# Nanobody variants against a Mycoplasma PTS subunit IIB

A phenylalanine on a helix near the C terminus was the only aromatic residue at the site, with hydrophobic and acidic side chains around it. The target was subunit IIB of a Mycoplasma PTS sugar transporter, and the binder was a 122-residue nanobody.

Target sequence: MMKILLACSAGMSTSLLERSLNEHMKENGITGLAEAHDSGKAKQIFEDFDIVLLGPQVKFMLRDFQKLVGDKPVAVISPADYAMARADKVFEFAKEILKGGE

Starting nanobody: QVQLVESGGGSAQPGGSLRLSCAVSGSITYVFTMGWFRQAPGKQRELVARITIRKGRTNYADSVKGRFTISRDNGWNTVYLQSNSLKPEDSAVYYCNVRAATVETSRLTDYWGQGTQVTVSS

This is the structural model for those sequences.
């Protein structure tokens, strides 16, 4: 089961990407979950997830998140993929990163 | 833009050592692996050593196991190749490689340095 935490500012692009990621996994028979939360909440719940993906609006927090989560991967979604909710690209990004954890 | 700059190449006698360094700069948001490849004249570029950033797992070509050691700083700013017990067969251009994402893309992409020559005399 792949659990993706989207740490973002609240907004329409965040909600769309969250839904699109969940639809992408369902459509492809992938067991997983994507949840979007603001950065404050994300810092409280990251342990329940396999990977943290930051929206571009909060990329300045990258180093702080990396220090907080230790070995758990933290990466940033590109502005284009975030704005256009390119779930296939964002999912493949997370999947590639998680392969390195094995 | 991502820039990788190799240094530490040069000439060595058989049995000697060289330490290669690669300085990594640019708008990187995530590094997956760092590594060294080499290419001798008339041959294809081949993996020499690779390290994953998160777990620190290493992978070496069979031809260099026990002689070469890959390492890095406490981040992804510099990767090293300590090359011991050098042989003439190790002569090649050595390229730094980083598989990483930048602020511009949510994709792991390979980036390459310009190469540094290693020459081991016969």
């Amino acid at each position: 089961m792949m659990k993706i935490l989207l740490a973002c500012s609240a907004g329409m692009s965040t909600s769309l990407l969250e839904r699109s990621l969940n639809e992408h996994m369902k459509e492809n028979g992938i067991t997983g979950l994507a949840e979007a939360h603001d950065s404050g909440k994300a810092k409280q719940i990251f342990e329940d997830f396999d990977i943290v993906l930051l929206g571009p609006q909060v990329k300045f927090m990258l180093r702080d998140f990396q220090k907080l989560v230790g070995d758990k991967p933290v990466a940033v979604i590109s502005p284009a993929d975030y704005a256009m909710a390119r779930a296939d690209k964002v999912f493949e990004f997370a999947k590639e990163i998680l392969k390195g954890g094995e | 833009q991502v820039q990788l700059v190799e240094s530490g190449g040069g000439s060595a006698q058989p049995g000697g050592s060289l330490r290669l360094s690669c300085a990594v700069s640019g708008s990187i948001t995530y590094v997956f692996t760092m590594g060294w490849f080499r290419q001798a004249p008339g041959k294809q570029r081949e993996l020499v050593a690779r390290i994953t950033i998160r777990k620190g797992r290493t992978n070496y070509a069979d031809s260099v196991k026990g002689r070469f050691t890959i390492s890095r700083d406490n981040g992804w700013n510099t990767v090293y190749l300590q090359s011991n017990s050098l042989k003439p067969e190790d002569s090649a251009v050595y390229y730094c490689n980083v598989r990483a994402a930048t602020v511009e893309t949510s994709r792991l992409t390979d980036y390459w340095g310009q190469g540094t020559q290693v020459t081991v005399s016969s």

All structures and shifts in binding came from a computer model's assessment of each variant, and none was measured. Numbering is sequential along each chain, rather than by an antibody scheme, and residues are the nanobody's unless marked as the target's.

Initially, CDR1 lay against target A75, V76, I97 and G100, CDR2 reached target D71, P73 and G101, and CDR3 met target S78, D81, F93 and E96.

## F32M+S106T

F32M+S106T was a better predicted binder and became the current lead. In CDR3, threonine kept serine's hydrogen bonds to target S78 and D81 and, with its extra methyl group, added packing against target D81 and V90. In CDR1, methionine traded target I97 for E96 while staying on target G100. L108 also gained contact with target F93. Either change could have supplied the benefit.

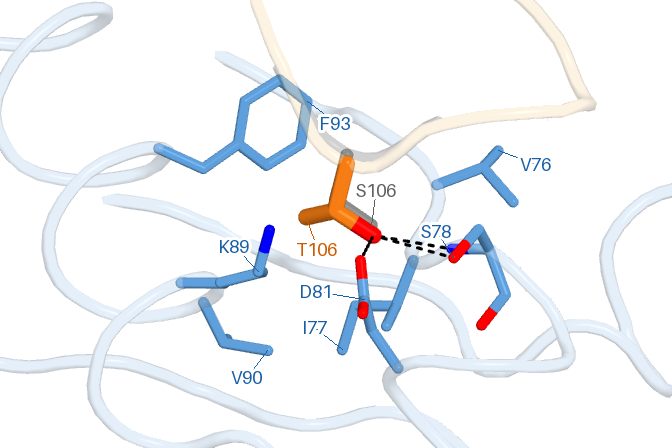
S106T, with the old side chain gray, the new one orange, and target residues including S78, D81, V90 and F93 blue. Only one of the repeated predictions is pictured each time, with dashes for its possible hydrogen bonds; some don't hold up in repeat predictions, and the text doesn't count them.

## R57L+L108I

Computed binding held about level with R57L+L108I, which was not kept. Position 57 in CDR2 gave up only a glancing contact with target E102, and isoleucine covered target F93 and E96 as leucine had. R54 slipped off target D71.

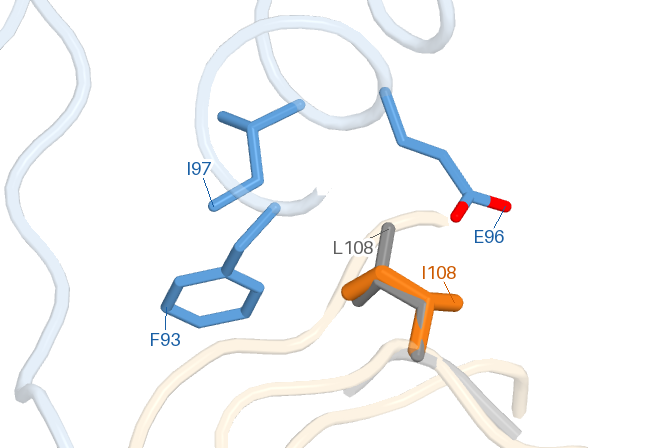
L108I beside target F93, E96 and I97.

## T105Q+L108N

T105Q+L108N was expected to hurt and was set aside. Either residue at 105 merely grazed target S78. Asparagine stayed against target F93 and hydrogen-bonded to target E96, while R54 lost target D71. A polar amide may have suited the aromatic ring less than leucine did, though that change was not isolated.

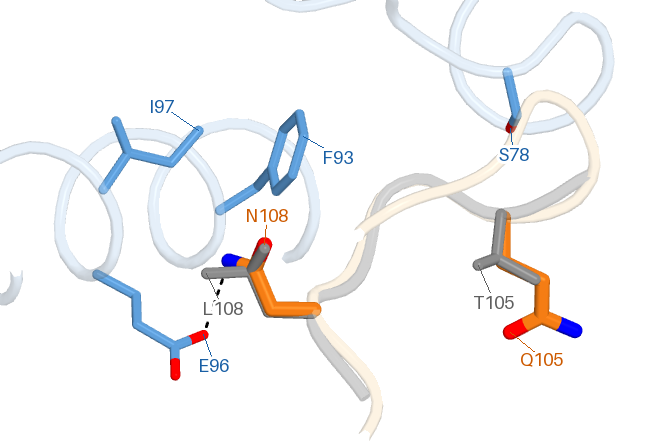
L108N and T105Q with target S78, F93, E96 and I97.

## Y30D+R99H

With Y30D+R99H, computed binding went down sharply. Y30 in CDR1 had rested on hydrophobic target P73, A75 and I97, and R99 in CDR3 had formed a salt bridge with target E96. The variant could not be placed reliably. Aspartate probably suited that patch poorly, and a shorter, mostly neutral histidine was unlikely to replace arginine's charge.

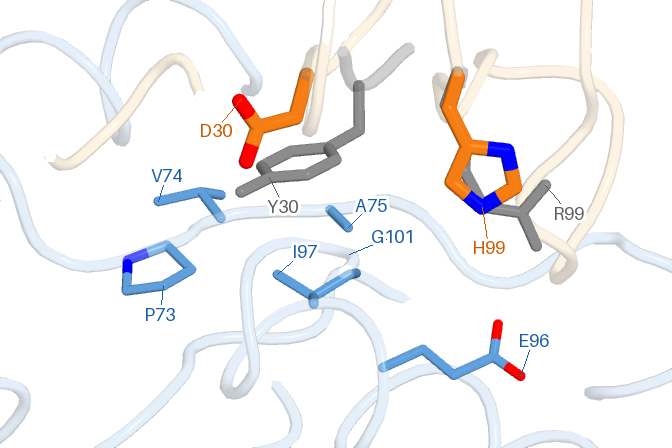
Y30D and R99H near target P73, A75, E96 and I97.

## M32R+T106F

M32R+T106F made a far poorer predicted binder, with no dependable bound arrangement. Phenylalanine added bulk and lacked the hydroxyl that T106 had offered target S78 and D81. Arginine brought a charge where methionine had touched target E96 and G100. Their effects could not be separated.

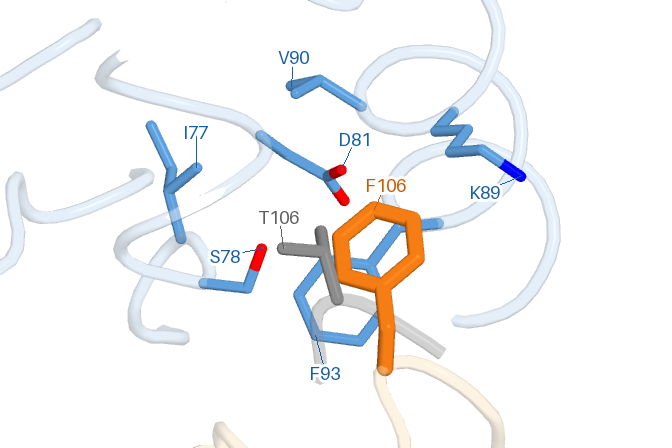
T106F among target S78, D81, V90 and F93.

## I28V

I28V left predicted binding essentially unchanged and was not carried forward. Neither residue at this CDR1 position touched the target consistently. A new hydrogen bond from R57 to the backbone of target E102 brought no evident benefit.

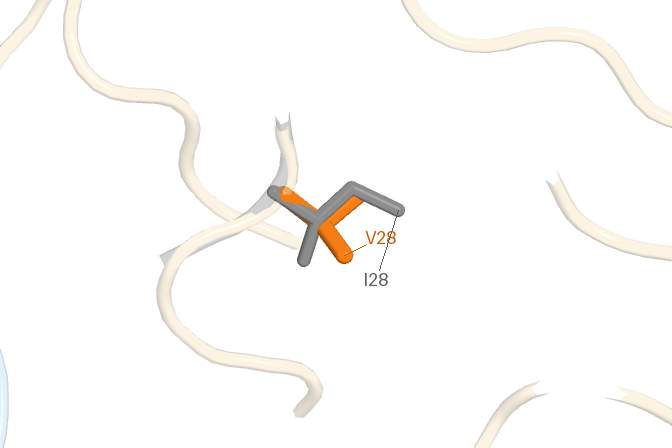
I28V, with no target residue near enough to draw.

## R54K+L108V

Computed binding went down for R54K+L108V. In CDR2, arginine had lain against target D71 and P73, whereas lysine moved to target G101. Y30 also lost target P73, and framework W76 met target Q66. Valine retained leucine's partners, target F93 and E96. Uncovering the proline or shrinking the side chain at 108 might explain the decline.

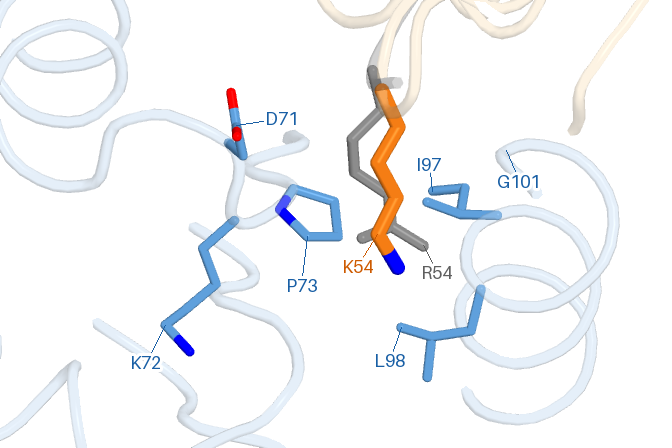
R54K near target D71, P73, L98 and G101.

## V31I+M32Y

V31I+M32Y was expected to help and became the current lead. Tyrosine packed against target I97 and G100, as the original phenylalanine had, and added a hydrogen bond to that glycine's backbone. T52 settled onto target G100 and K55 bonded to the backbone of target G101, although R54 left target D71. Position 31 made no lasting contact before or after, but an indirect contribution remained possible.

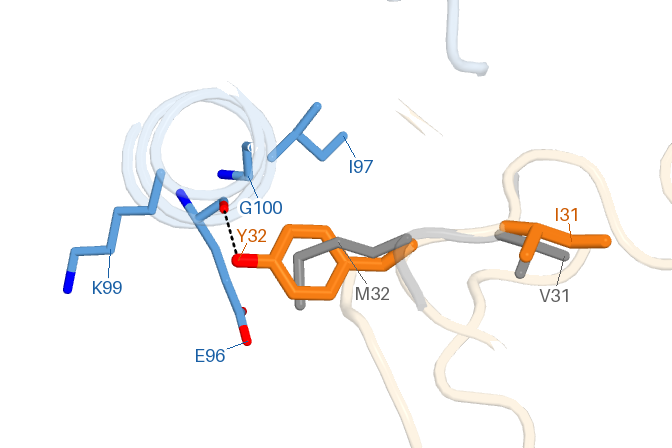
M32Y and V31I with target E96, I97, K99 and G100.

## Y32W

Y32W alone sent computed binding steeply down. Tryptophan still touched target G100 but lost both the backbone hydrogen bond and the packing against target I97. Aromatic character was evidently insufficient here, and tyrosine's size and hydroxyl seemed the closer match.

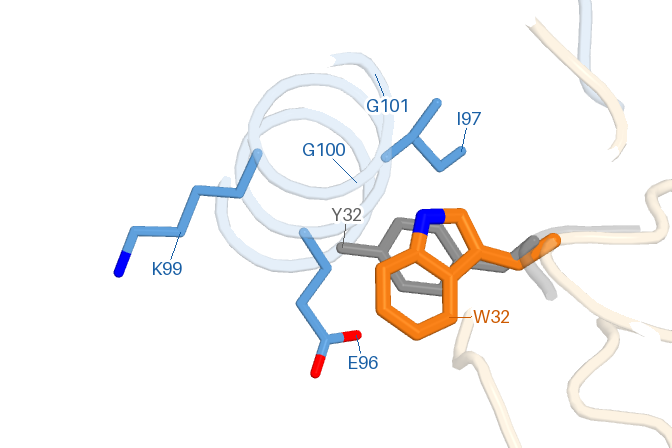
Y32W beside target I97, G100 and G101.

## V103A

Computed binding went up with V103A, making it the current lead. In CDR3, valine had only skimmed target K59, S78 and P79, whereas alanine packed against target K59. The smaller side chain may have let the loop sit closer. K55 lost its packing against target G101 but kept the hydrogen bond.

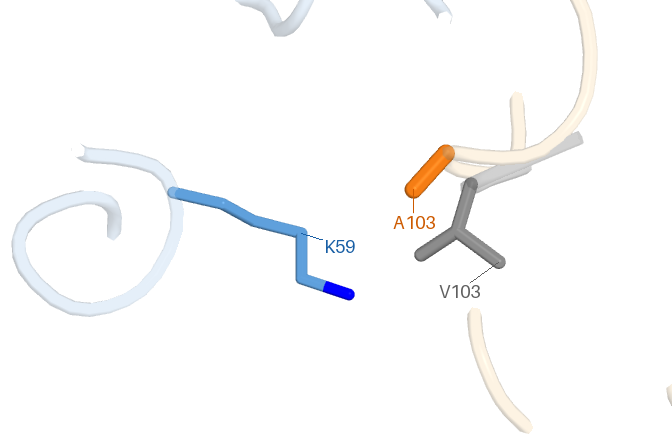
V103A next to target K59.

## R57P

R57P was a much poorer predicted binder. Arginine's hydrogen bond to the backbone of target E102 gave way to a faint contact, and the bonds from K55 to target G101 and from I28's backbone to target R63 disappeared. Leucine had been tolerated in an earlier pair, before the current lead had the bond at 57, so either losing it or distorting CDR2 with proline was a plausible cause.

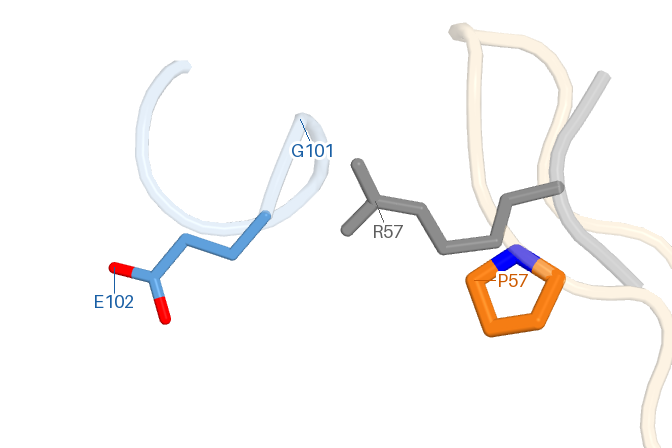
R57P beside target G101 and E102.

## Y30D+T52A

Y30D+T52A was expected to hurt badly, and its position on the target was uncertain. The changes removed the ring covering target P73, A75 and I97 and trimmed the side chain resting on target G100. Both variants containing Y30D fell heavily, which cast suspicion on it without isolating it.

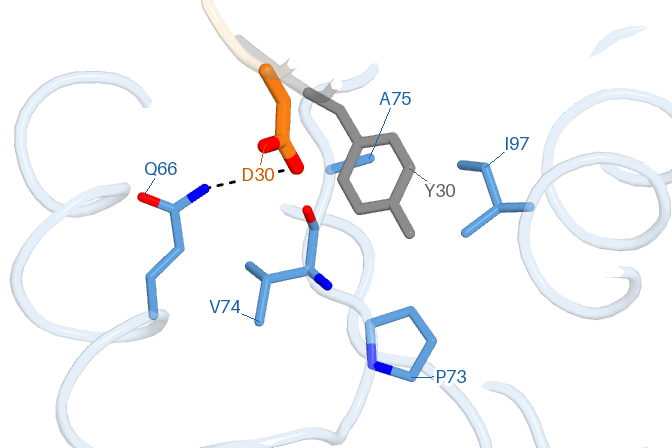
Y30D facing target P73, A75 and I97.

## T29H

Predicted binding dropped a long way with T29H. Threonine had packed against target L62 and V76, with its backbone bonded to target Q66. Histidine instead lay against target K59 and V76 and bonded to the latter's backbone, while S27 bonded to target K59. However, I28, Y30 and Y32 lost target R63, P73 and I97, respectively. The new bonds apparently came at the price of shifting CDR1.

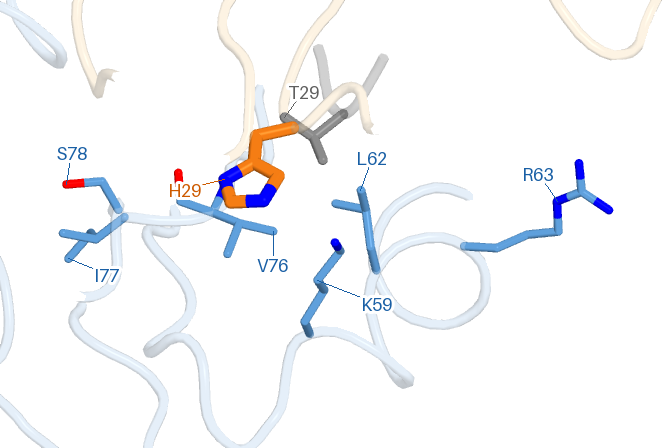
T29H among target K59, L62, R63 and V76.

## T52S+R107W

T52S+R107W gave a far poorer predicted binder. Serine, lacking threonine's methyl group, scarcely reached target G100. In CDR3, arginine had only brushed target F93, and tryptophan did no more against target D81 and F93. I28, R54 and A103 lost target R63, G100 and K59, respectively, suggesting a disturbance across all three loops that either change could have caused.

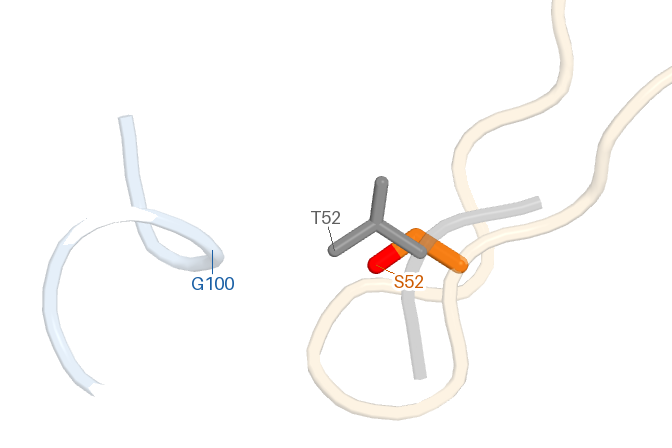
T52S next to target G100.

## R99K+T106I

For R99K+T106I, computed binding fell far below the current lead, and no trustworthy placement emerged. Lysine kept the charge but may not have reproduced arginine's salt bridge to target E96. Isoleucine kept threonine's branching but had no hydroxyl for target S78 and D81.

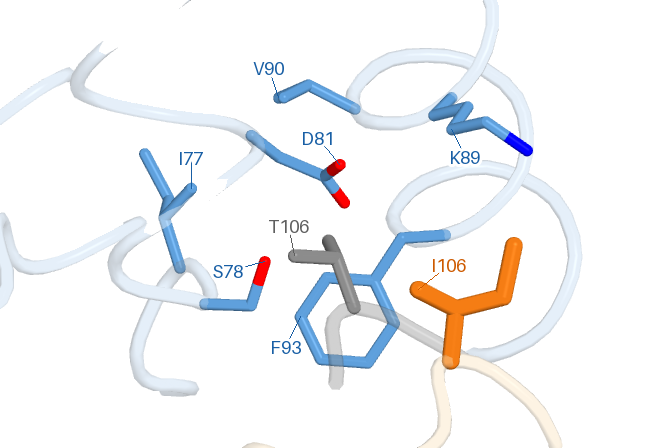
T106I among target I77, S78, D81, V90 and F93.

## T106N

T106N was expected to hurt greatly and likewise yielded no reliable complex. Threonine had combined hydrogen bonds to target S78 and D81 with packing against target I77, D81, V90 and F93. Asparagine's longer, flat amide probably could not fit where the compact hydroxyl side chains of serine and threonine had.

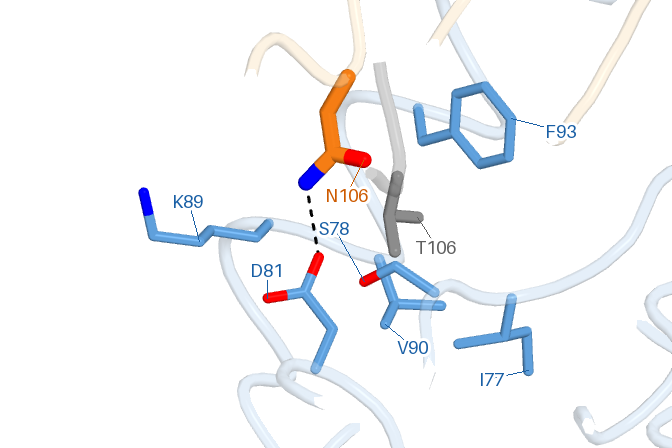
T106N with target I77, S78, D81, V90 and F93.

## The final design: V31I+F32Y+V103A+S106T

The best design overall was the one reached with V103A, a far better predicted binder than the start, with a confidently modelled interface.

Final nanobody: QVQLVESGGGSAQPGGSLRLSCAVSGSITYIYTMGWFRQAPGKQRELVARITIRKGRTNYADSVKGRFTISRDNGWNTVYLQSNSLKPEDSAVYYCNVRAATAETTRLTDYWGQGTQVTVSS

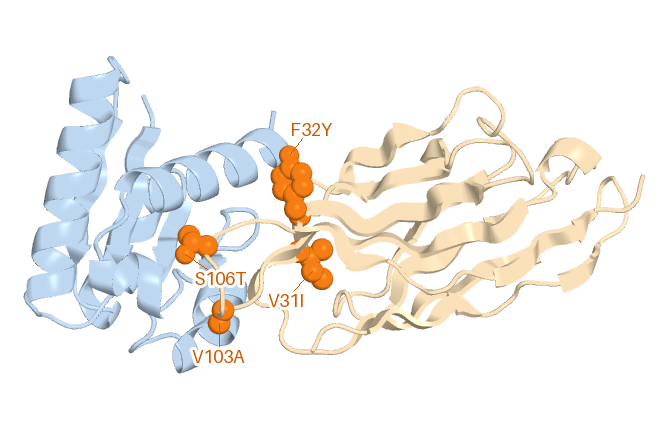
The whole final complex, with the target pale blue, the nanobody pale orange and the side chains that differ from the start as orange spheres.

## What this target wanted from a binder

In CDR3, the predictions favored threonine at 106, offering a hydroxyl to target S78 and D81 and a small nonpolar surface to target V90 and F93. Alanine was preferred to valine at 103, beside target K59. Paired changes also supported arginine at 99 for target E96, and leucine or isoleucine at 108 over target F93.

In CDR1, they favored a compact threonine at 29 and tyrosines at 30 and 32, covering target P73, A75 and I97. Y32, K55 and R57 supplied hydrogen bonds to the backbone of the target's C-terminal end, with T52 and R54 packed alongside.

The clearest things to avoid, each tested alone, were histidine at 29, tryptophan at 32, proline at 57 and asparagine at 106. Aspartate at 30 was disfavored in both its pairings. Extra hydrogen bonds did not by themselves raise computed binding, and the predictions favored side chains sized to keep the surrounding packing intact.